# A helical minibinder against ribosome-binding factor A

Target, ribosome-binding factor A from Chloroflexota: MSKRTEKVADLIQEVLAEQIDRKLKHPDIANLMVSITRVDVTPDFGHAKIYVSILGDSLISAKAIDALIHSAPYLHRQLIQEIHLRRIPKLEFIEDRSMEEAEQLSTLFKSIESSINSKKEL

Starting binder, 67 residues: MTLEEIEEKLKTFEKQLNFLIKLMEENPDSEILKELFKKFSKAYQVWKKHYKIFKKKEERLERRKNQ

Predicted complex (target, then binder):
């Protein structure tokens, strides 16, 4: 991404994080821990990929992602109001499952170390 | 989930990352160790983002209780 595209991505991340944290009242999002982990914006500012991590089991995460997808028109309108740019990209919400993947590896790692050294765990 | 649970998760990843650093020092050519470090580092950064948001929400709740 260019310097300007990175600045726009940072602005989008800031505004969306605030909207999700304080404004969006959807029952499948409200009171959940939702973090935006990455924003990728196309050079023409037409499209943005919004990577989100949700703290919860797979059912909670799936409902939250679906709710974000349904809320995209509302969130896009909030971006238009908050960011004074010629073009505001359309939003695509993508789940970031890096925590779940690492958790599975962490559990395996603990099991291996436990079988080698039963007195301490990492 | 509680703040203490998130803090324990962060500590666990910190210990695992430190252990991986030692293994990588002993095995500098291991691509498997490099990949594990990348995955744990990314997960650690995501947990830190959740921690920041959790603390922000807790601070807002404390302010409302004091009004």
């Amino acid at each position: 991404m260019s310097k300007r595209t990175e600045k726009v991505a940072d602005l989008i991340q800031e505004v969306l994080a605030e909207q999700i944290d304080r404004k969006l009242k959807h029952p499948d999002i409200a009171n959940l821990m939702v973090s935006i982990t990455r924003v990728d914006v196309t050079p023409d500012f037409g499209h943005a990929k919004i990577y989100v991590s949700i703290l919860g089991d797979s059912l909670i995460s799936a409902k939250a992602i679906d709710a974000l997808i349904h809320s995209a028109p509302y969130l896009h309108r909030q971006l238009i109001q908050e960011i004074h740019l010629r073009r505001i990209p359309k939003l695509e919400f993508i789940e970031d499952r890096s925590m779940e993947e690492a958790e599975q590896l962490s559990t395996l790692f603990k099991s291996i170390e436990s079988s080698i050294n039963s007195k301490k765990e990492l | 989930m509680t703040l203490e649970e998130i803090e324990e998760k962060l500590k666990t990843f910190e210990k695992q990352l430190n252990f991986l650093i030692k293994l990588m020092e002993e095995n500098p050519d291991s691509e498997i160790l490099k990949e594990l470090f990348k995955k744990f580092s990314k997960a650690y950064q995501v947990w830190k983002k959740h921690y920041k948001i959790f603390k922000k929400k807790e601070e807002r709740l404390e302010r409302r209780k004091n009004q």

The site combined target strands (V34 to T37, S53 and I54), nearby loop residues such as M33 and L55, and a helix running onward from S98. The binder's second helix lay across these, reaching target D21, while its first helix met the target helix. All structures and binding changes here were computed by a model, not measured.

Each mutant was made from, and compared with, the current lead, initially the starting binder. Mutated positions always belong to the binder.

## The target's strands and their surroundings

The first mutant combined H to W at position 50 with K to R at position 57. H50 had hydrogen-bonded to target S35 and S53 amid several packing contacts. K57 had formed a salt bridge with target D21, bonded to the L32 backbone and leaned on M33. This mutant was expected to be a much weaker binder. W50 kept most of the packing but neither hydrogen bond, and R57 touched only target N31. The bulky indole probably could not replace histidine between the two serines, although position 57 may have contributed.

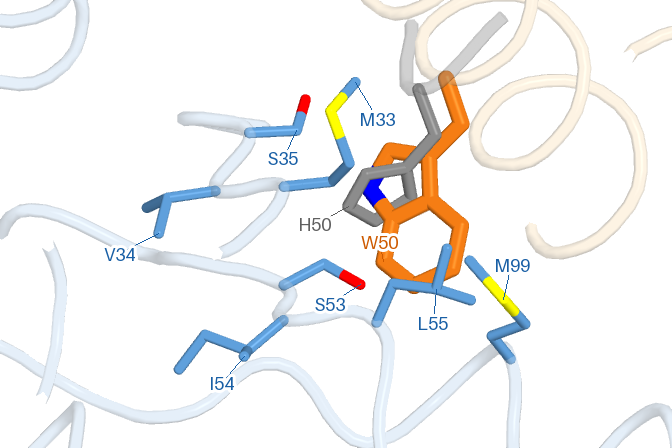
H50W beside target S35, S53, L55 and M99, with the old side chain gray, the new one orange and target residues blue. Throughout, dashed lines are the polar contacts of just the one model drawn; some don't hold up in repeat predictions, and the text doesn't count them.

Next came A to L at position 43 and F to M at position 54. A43 had grazed target S98, M99 and A102, and F54 had rested on target M33. The model expected a weaker binder. M54 kept its contact and L43 reached target S98, E101 and A102, but binder H50 lost its bond to target S35. The larger leucine may have nudged the helix out of place.

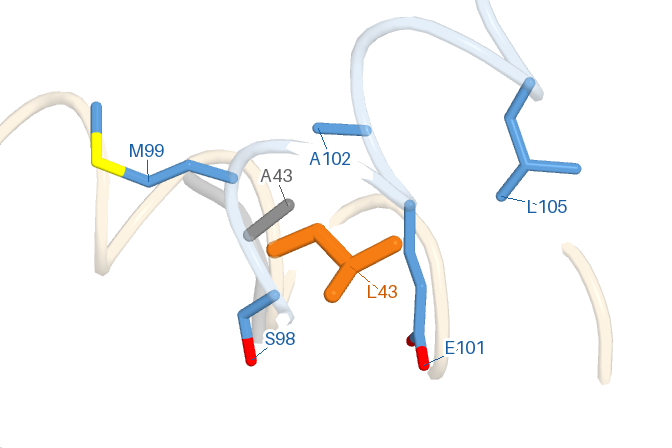
A43L near target S98, E101 and A102.

V to A at position 46 was paired with R to L at position 60. V46 had packed against target T37 and M99, while R60 bridged to target D21 despite the like charge of R22 nearby. A much weaker binder was predicted. A46 hardly reached the target and L60 made no lasting contact, so lost packing and lost charge pairing were both plausible causes.

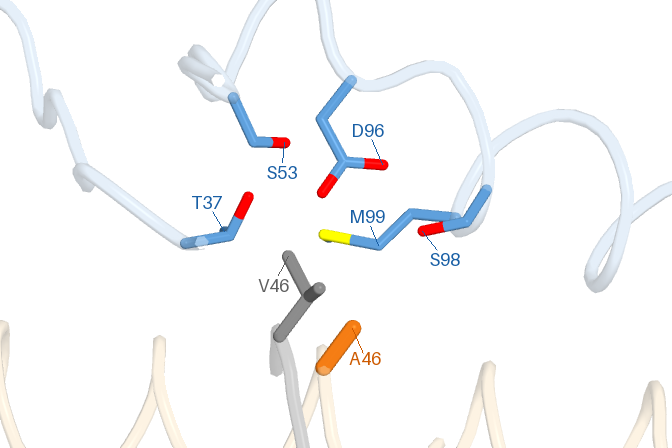
V46A near target T37, S98 and M99.

Another mutant carried I to L at position 53 and K to I at position 57. I53 had covered target M33 and S35, next to the K57 salt bridge with target D21. It was expected to bind more weakly. The binder shifted, placing L53 on target T37 and I57 on M33 and S35. Isoleucine offers neither charge nor a side-chain hydrogen bond, which may have released this end of the helix.

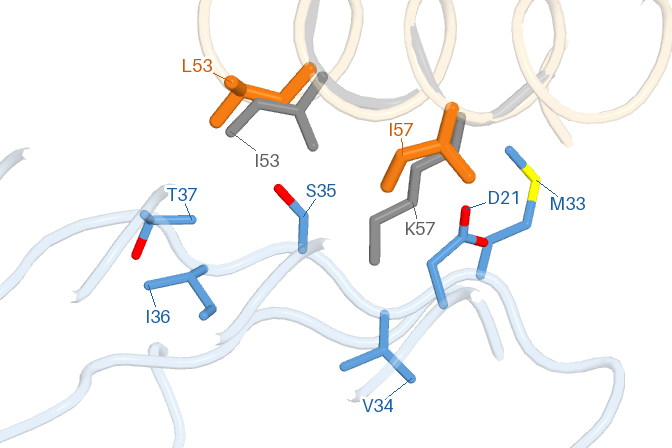
K57I and I53L near target D21, M33, S35 and T37, with the old binder overlaid on the new pose.

## Target D21 and the helix around A102

F to Y at position 13 was tried with K to R at position 57. F13 had touched target A102, and K57 held target D21, L32 and M33. The result was expected to be a stronger binder and became the current lead, carrying both mutations forward. Y13 and R57 kept their predecessors' partners, so the contacts did not explain the gain. Arginine evidently could fit here, which pointed to W50 as the likelier problem in the first mutant.

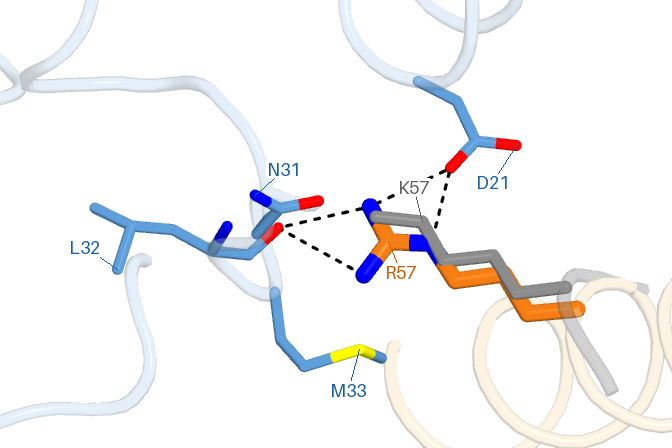
K57R near target D21, L32 and M33.

The following mutant had L to I at position 36 and R to F at position 57. L36 had lain against target L105, and R57 bridged to target D21. Binding was predicted to weaken. Neither new residue held a steady contact. Phenylalanine cannot pair with aspartate, and isoleucine, branching nearer the backbone, may have fallen short of L105.

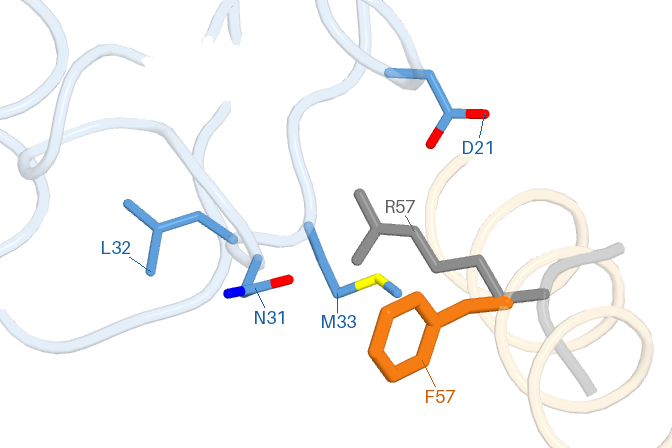
R57F near target D21, L32 and M33.

F to R at position 40 then accompanied R to N at position 57. F40 had spanned target A102, L105, S106 and F109, while R57 engaged target D21, L32 and M33. This one was expected to be a far weaker binder. In a shifted pose, R40 hydrogen-bonded to target L105 and S106, and N57 to V34 and S35. These bonds apparently could not repay the loss of an aromatic ring on a largely nonpolar patch and a salt bridge.

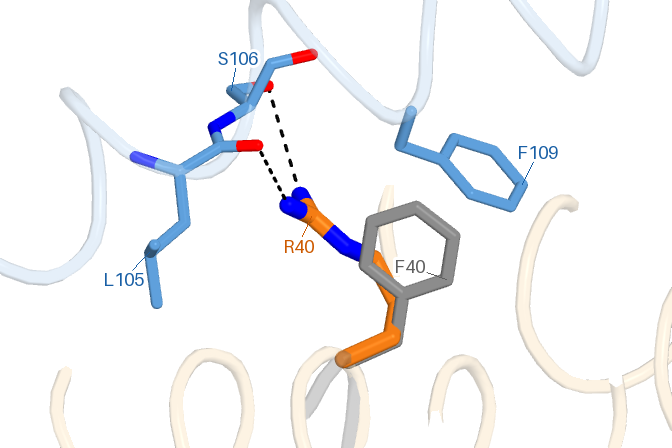
F40R near target L105, S106 and F109, with the old binder overlaid on the new pose.

F to T at position 40 was also tested with A to S at position 43. F40 had sat on the target helix, which A43 only brushed. The prediction was a much weaker binder. T40 lost steady contact, S43 remained marginal, and binder H50 lost its bond to target S35. Threonine was probably too small to cover the patch.

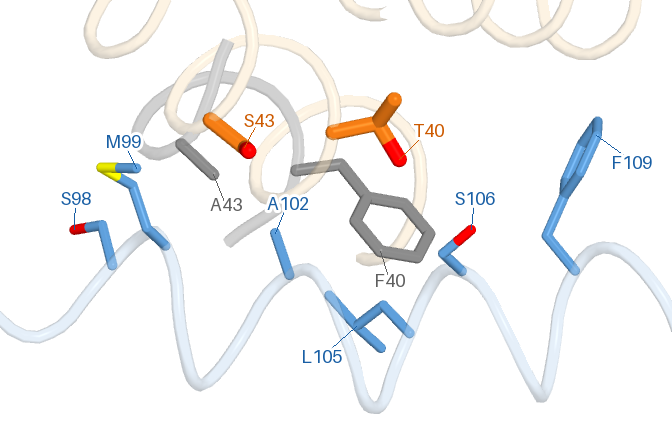
F40T and A43S near target A102, L105, S106 and F109.

## Along the binder's second helix

L to Y at position 33 came with K to I at position 49. L33 had made no consistent target contact, and K49 had rested on target T37. Expected to be a stronger binder, this mutant became the current lead, and both mutations were kept. Y33 reached target I112 and I49 stayed on T37, though binder Q16 lost its hydrogen bond to target S106. The ring may have extended the nonpolar interface, and isoleucine may have suited threonine's methyl group better than lysine did.

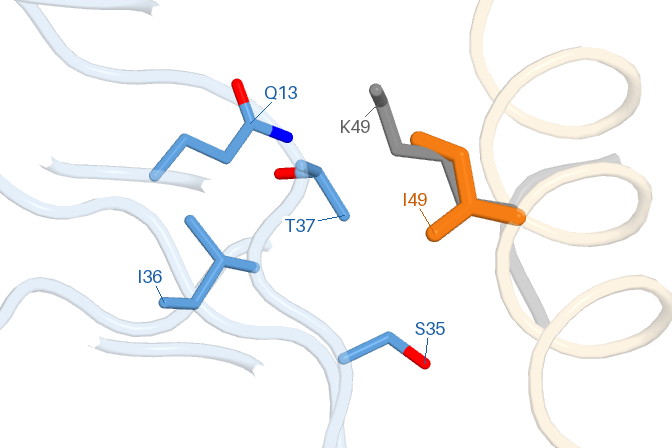
K49I near target S35, I36 and T37.

Next were K to V at position 39 and K to R at position 42. K39 had bridged to target E101 and touched L105, while K42 now just skimmed target S98. Predicted binding was essentially unchanged. V39 packed against target E101, A102 and L105, perhaps offsetting the lost salt bridge, and R42 stayed peripheral. Neither was kept.

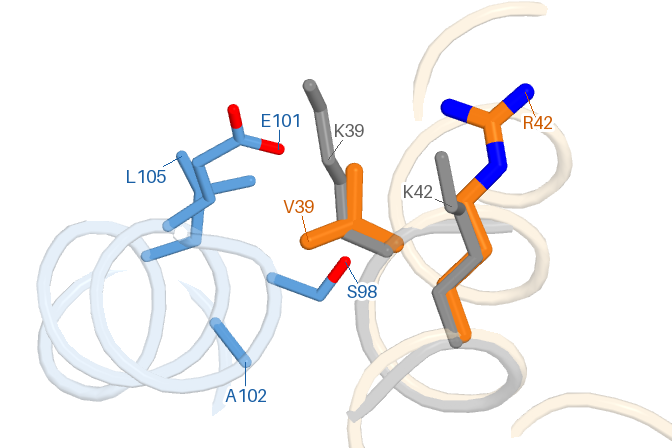
K39V and K42R near target S98, E101, A102 and L105.

I to L at position 32 was combined with F to I at position 54. I32 had grazed target L108 and I112, and F54 lay on target M33. The model expected a comparable binder, and the current lead stayed. Both replacements kept the same partners, suggesting that position 54 did not require a ring.

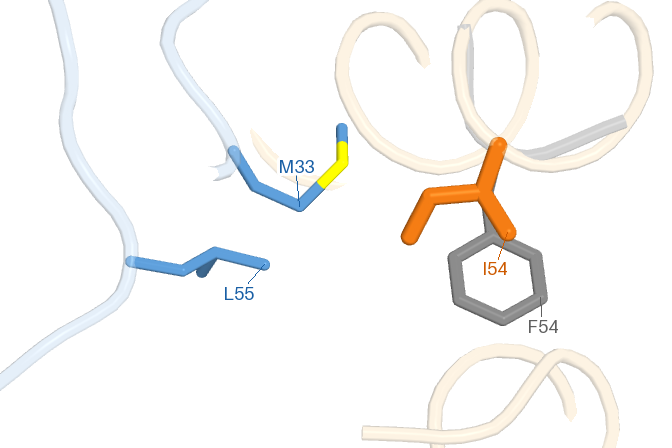
F54I near target M33 and L55.

Another pair was K to R at position 39 and F to H at position 40. K39 had paired with target E101, and F40 covered target A102, L105 and F109. The mutant was expected to be a weaker binder. R39 touched L105 without the salt bridge, and H40 made only glancing contact. Since V39 had been tolerated without that bridge, the smaller, more polar ring was the likelier cause.

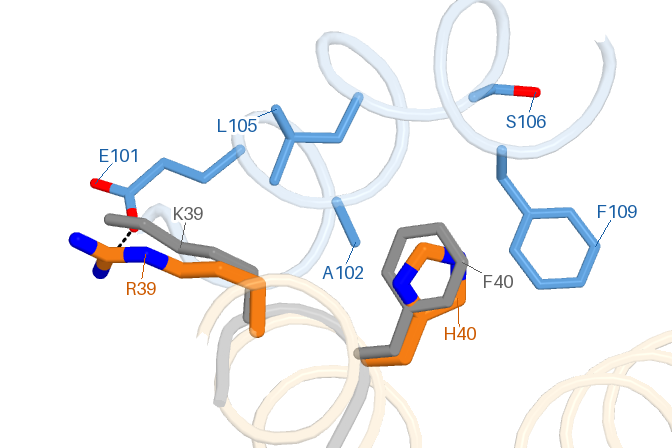
F40H and K39R near target E101, A102, L105 and F109.

K to Y at position 42 went with I to Q at position 53. K42 had scarcely met target S98, whereas I53 packed against target M33 and S35. A weaker binder was expected. Y42 hydrogen-bonded to target T37 and D96, and Q53 to the V34 backbone, but binder Y33 left target I112 and binder F40 left target A102. The new polar contacts may have come at the expense of packing elsewhere.

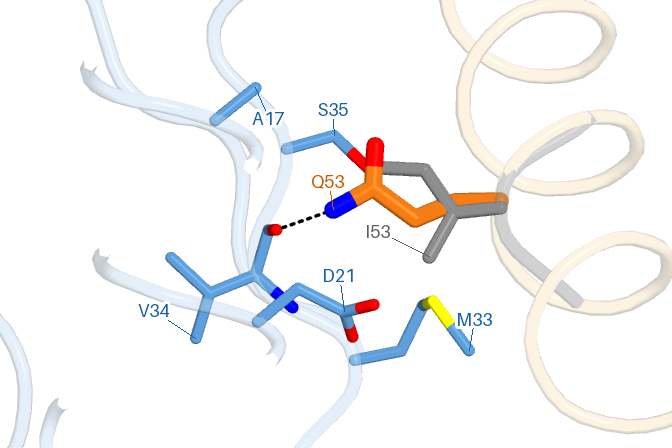
I53Q near target M33, V34 and S35.

Then came L to N at position 36 and I to L at position 49, where the old residues had touched target L105 and T37, respectively. The model predicted weaker binding. Both contacts survived, but binder L23 and Y33 lost target I116 and I112, and the salt bridge to target E101 disappeared. Polar asparagine may have been a poor partner for L105, though position 49 could not be excluded.

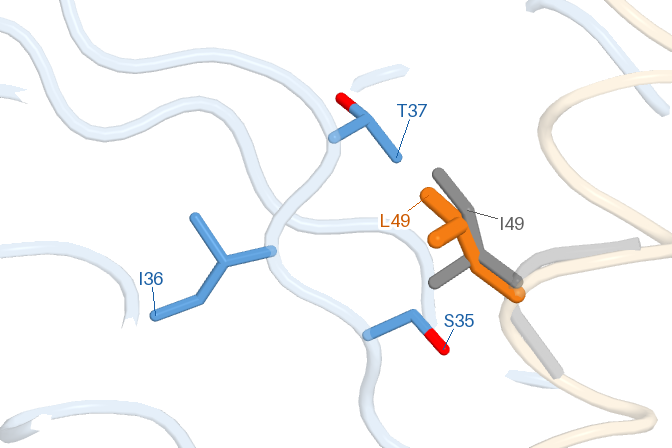
I49L near target S35, I36 and T37.

## The binder's first helix and target F109

L to M at position 20 was paired with Y to K at position 33. L20 had contacted target F109, and Y33 target I112. This was expected to be a weaker binder. M20 held its contact while K33 made none that lasted, suggesting that the tyrosine's packing had been useful.

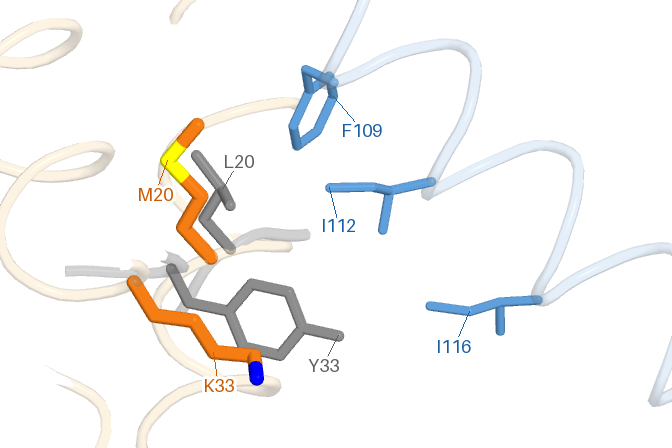
L20M and Y33K near target F109, I112 and I116.

Q to T at position 16 came with I to G at position 53. Q16 had touched target F109, and I53 target M33 and S35. The mutant was expected to bind about as well as the current lead and was not adopted. T16 stayed on F109, while G53 only brushed M33. The packing of I53 thus seemed dispensable, so the earlier losses with L53 and Q53 probably had other causes.

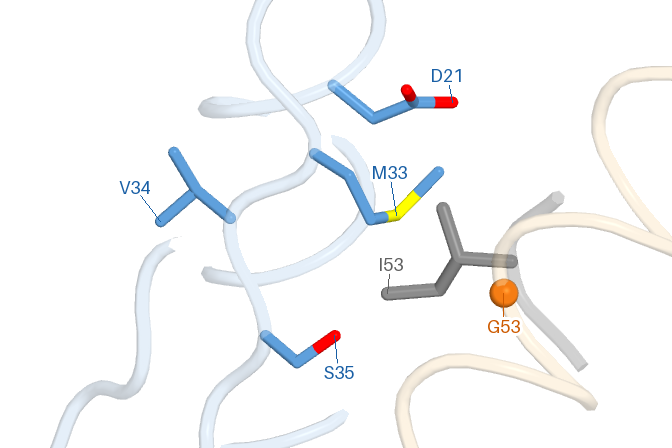
I53G near target M33, V34 and S35.

L to Q at position 20 was tested with K to L at position 42. L20 had lain on target F109, and K42 at the edge of target S98. No appreciable change in binding was predicted, and the current lead remained. Q20 still met F109 and L42 stayed marginal, so both positions appeared fairly permissive.

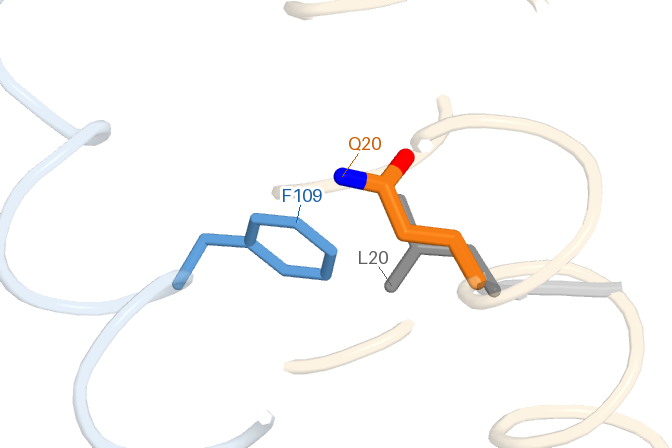
L20Q beside target F109.

## The whole interface

The best design overall carried F to Y at position 13, L to Y at 33, K to I at 49 and K to R at 57. It was expected to be a much stronger binder than the start, with a confidently modelled interface.

Final binder: MTLEEIEEKLKTYEKQLNFLIKLMEENPDSEIYKELFKKFSKAYQVWKIHYKIFKKREERLERRKNQ

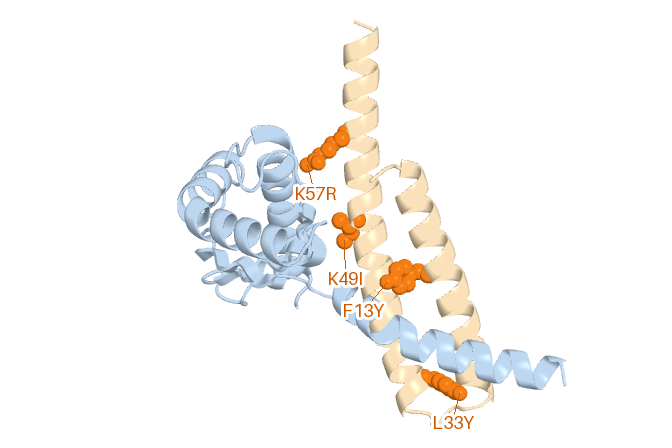
The final complex, with the target pale blue, the binder pale orange and side chains that differ from the start as orange spheres.

Because mutations came in pairs, preferences at single positions remained inferences. The predictions favored a large nonpolar ring at binder position 40 over target A102, L105 and F109, and histidine at 50 bonding to target S35 and S53. They also favored positive side chains at 57 and 60 facing target D21. Supporting packing came from binder V46, W47 and I49 around target T37, L55 and M99, and from binder L36 and Y33 on target L105 and I112.

Binder positions 16, 20, 32, 39, 42, 53 and 54 each tolerated at least one substitution. The predictions argued against small or polar residues at 40, tryptophan at 50, uncharged residues at 57, and gaining hydrogen bonds at the cost of established packing.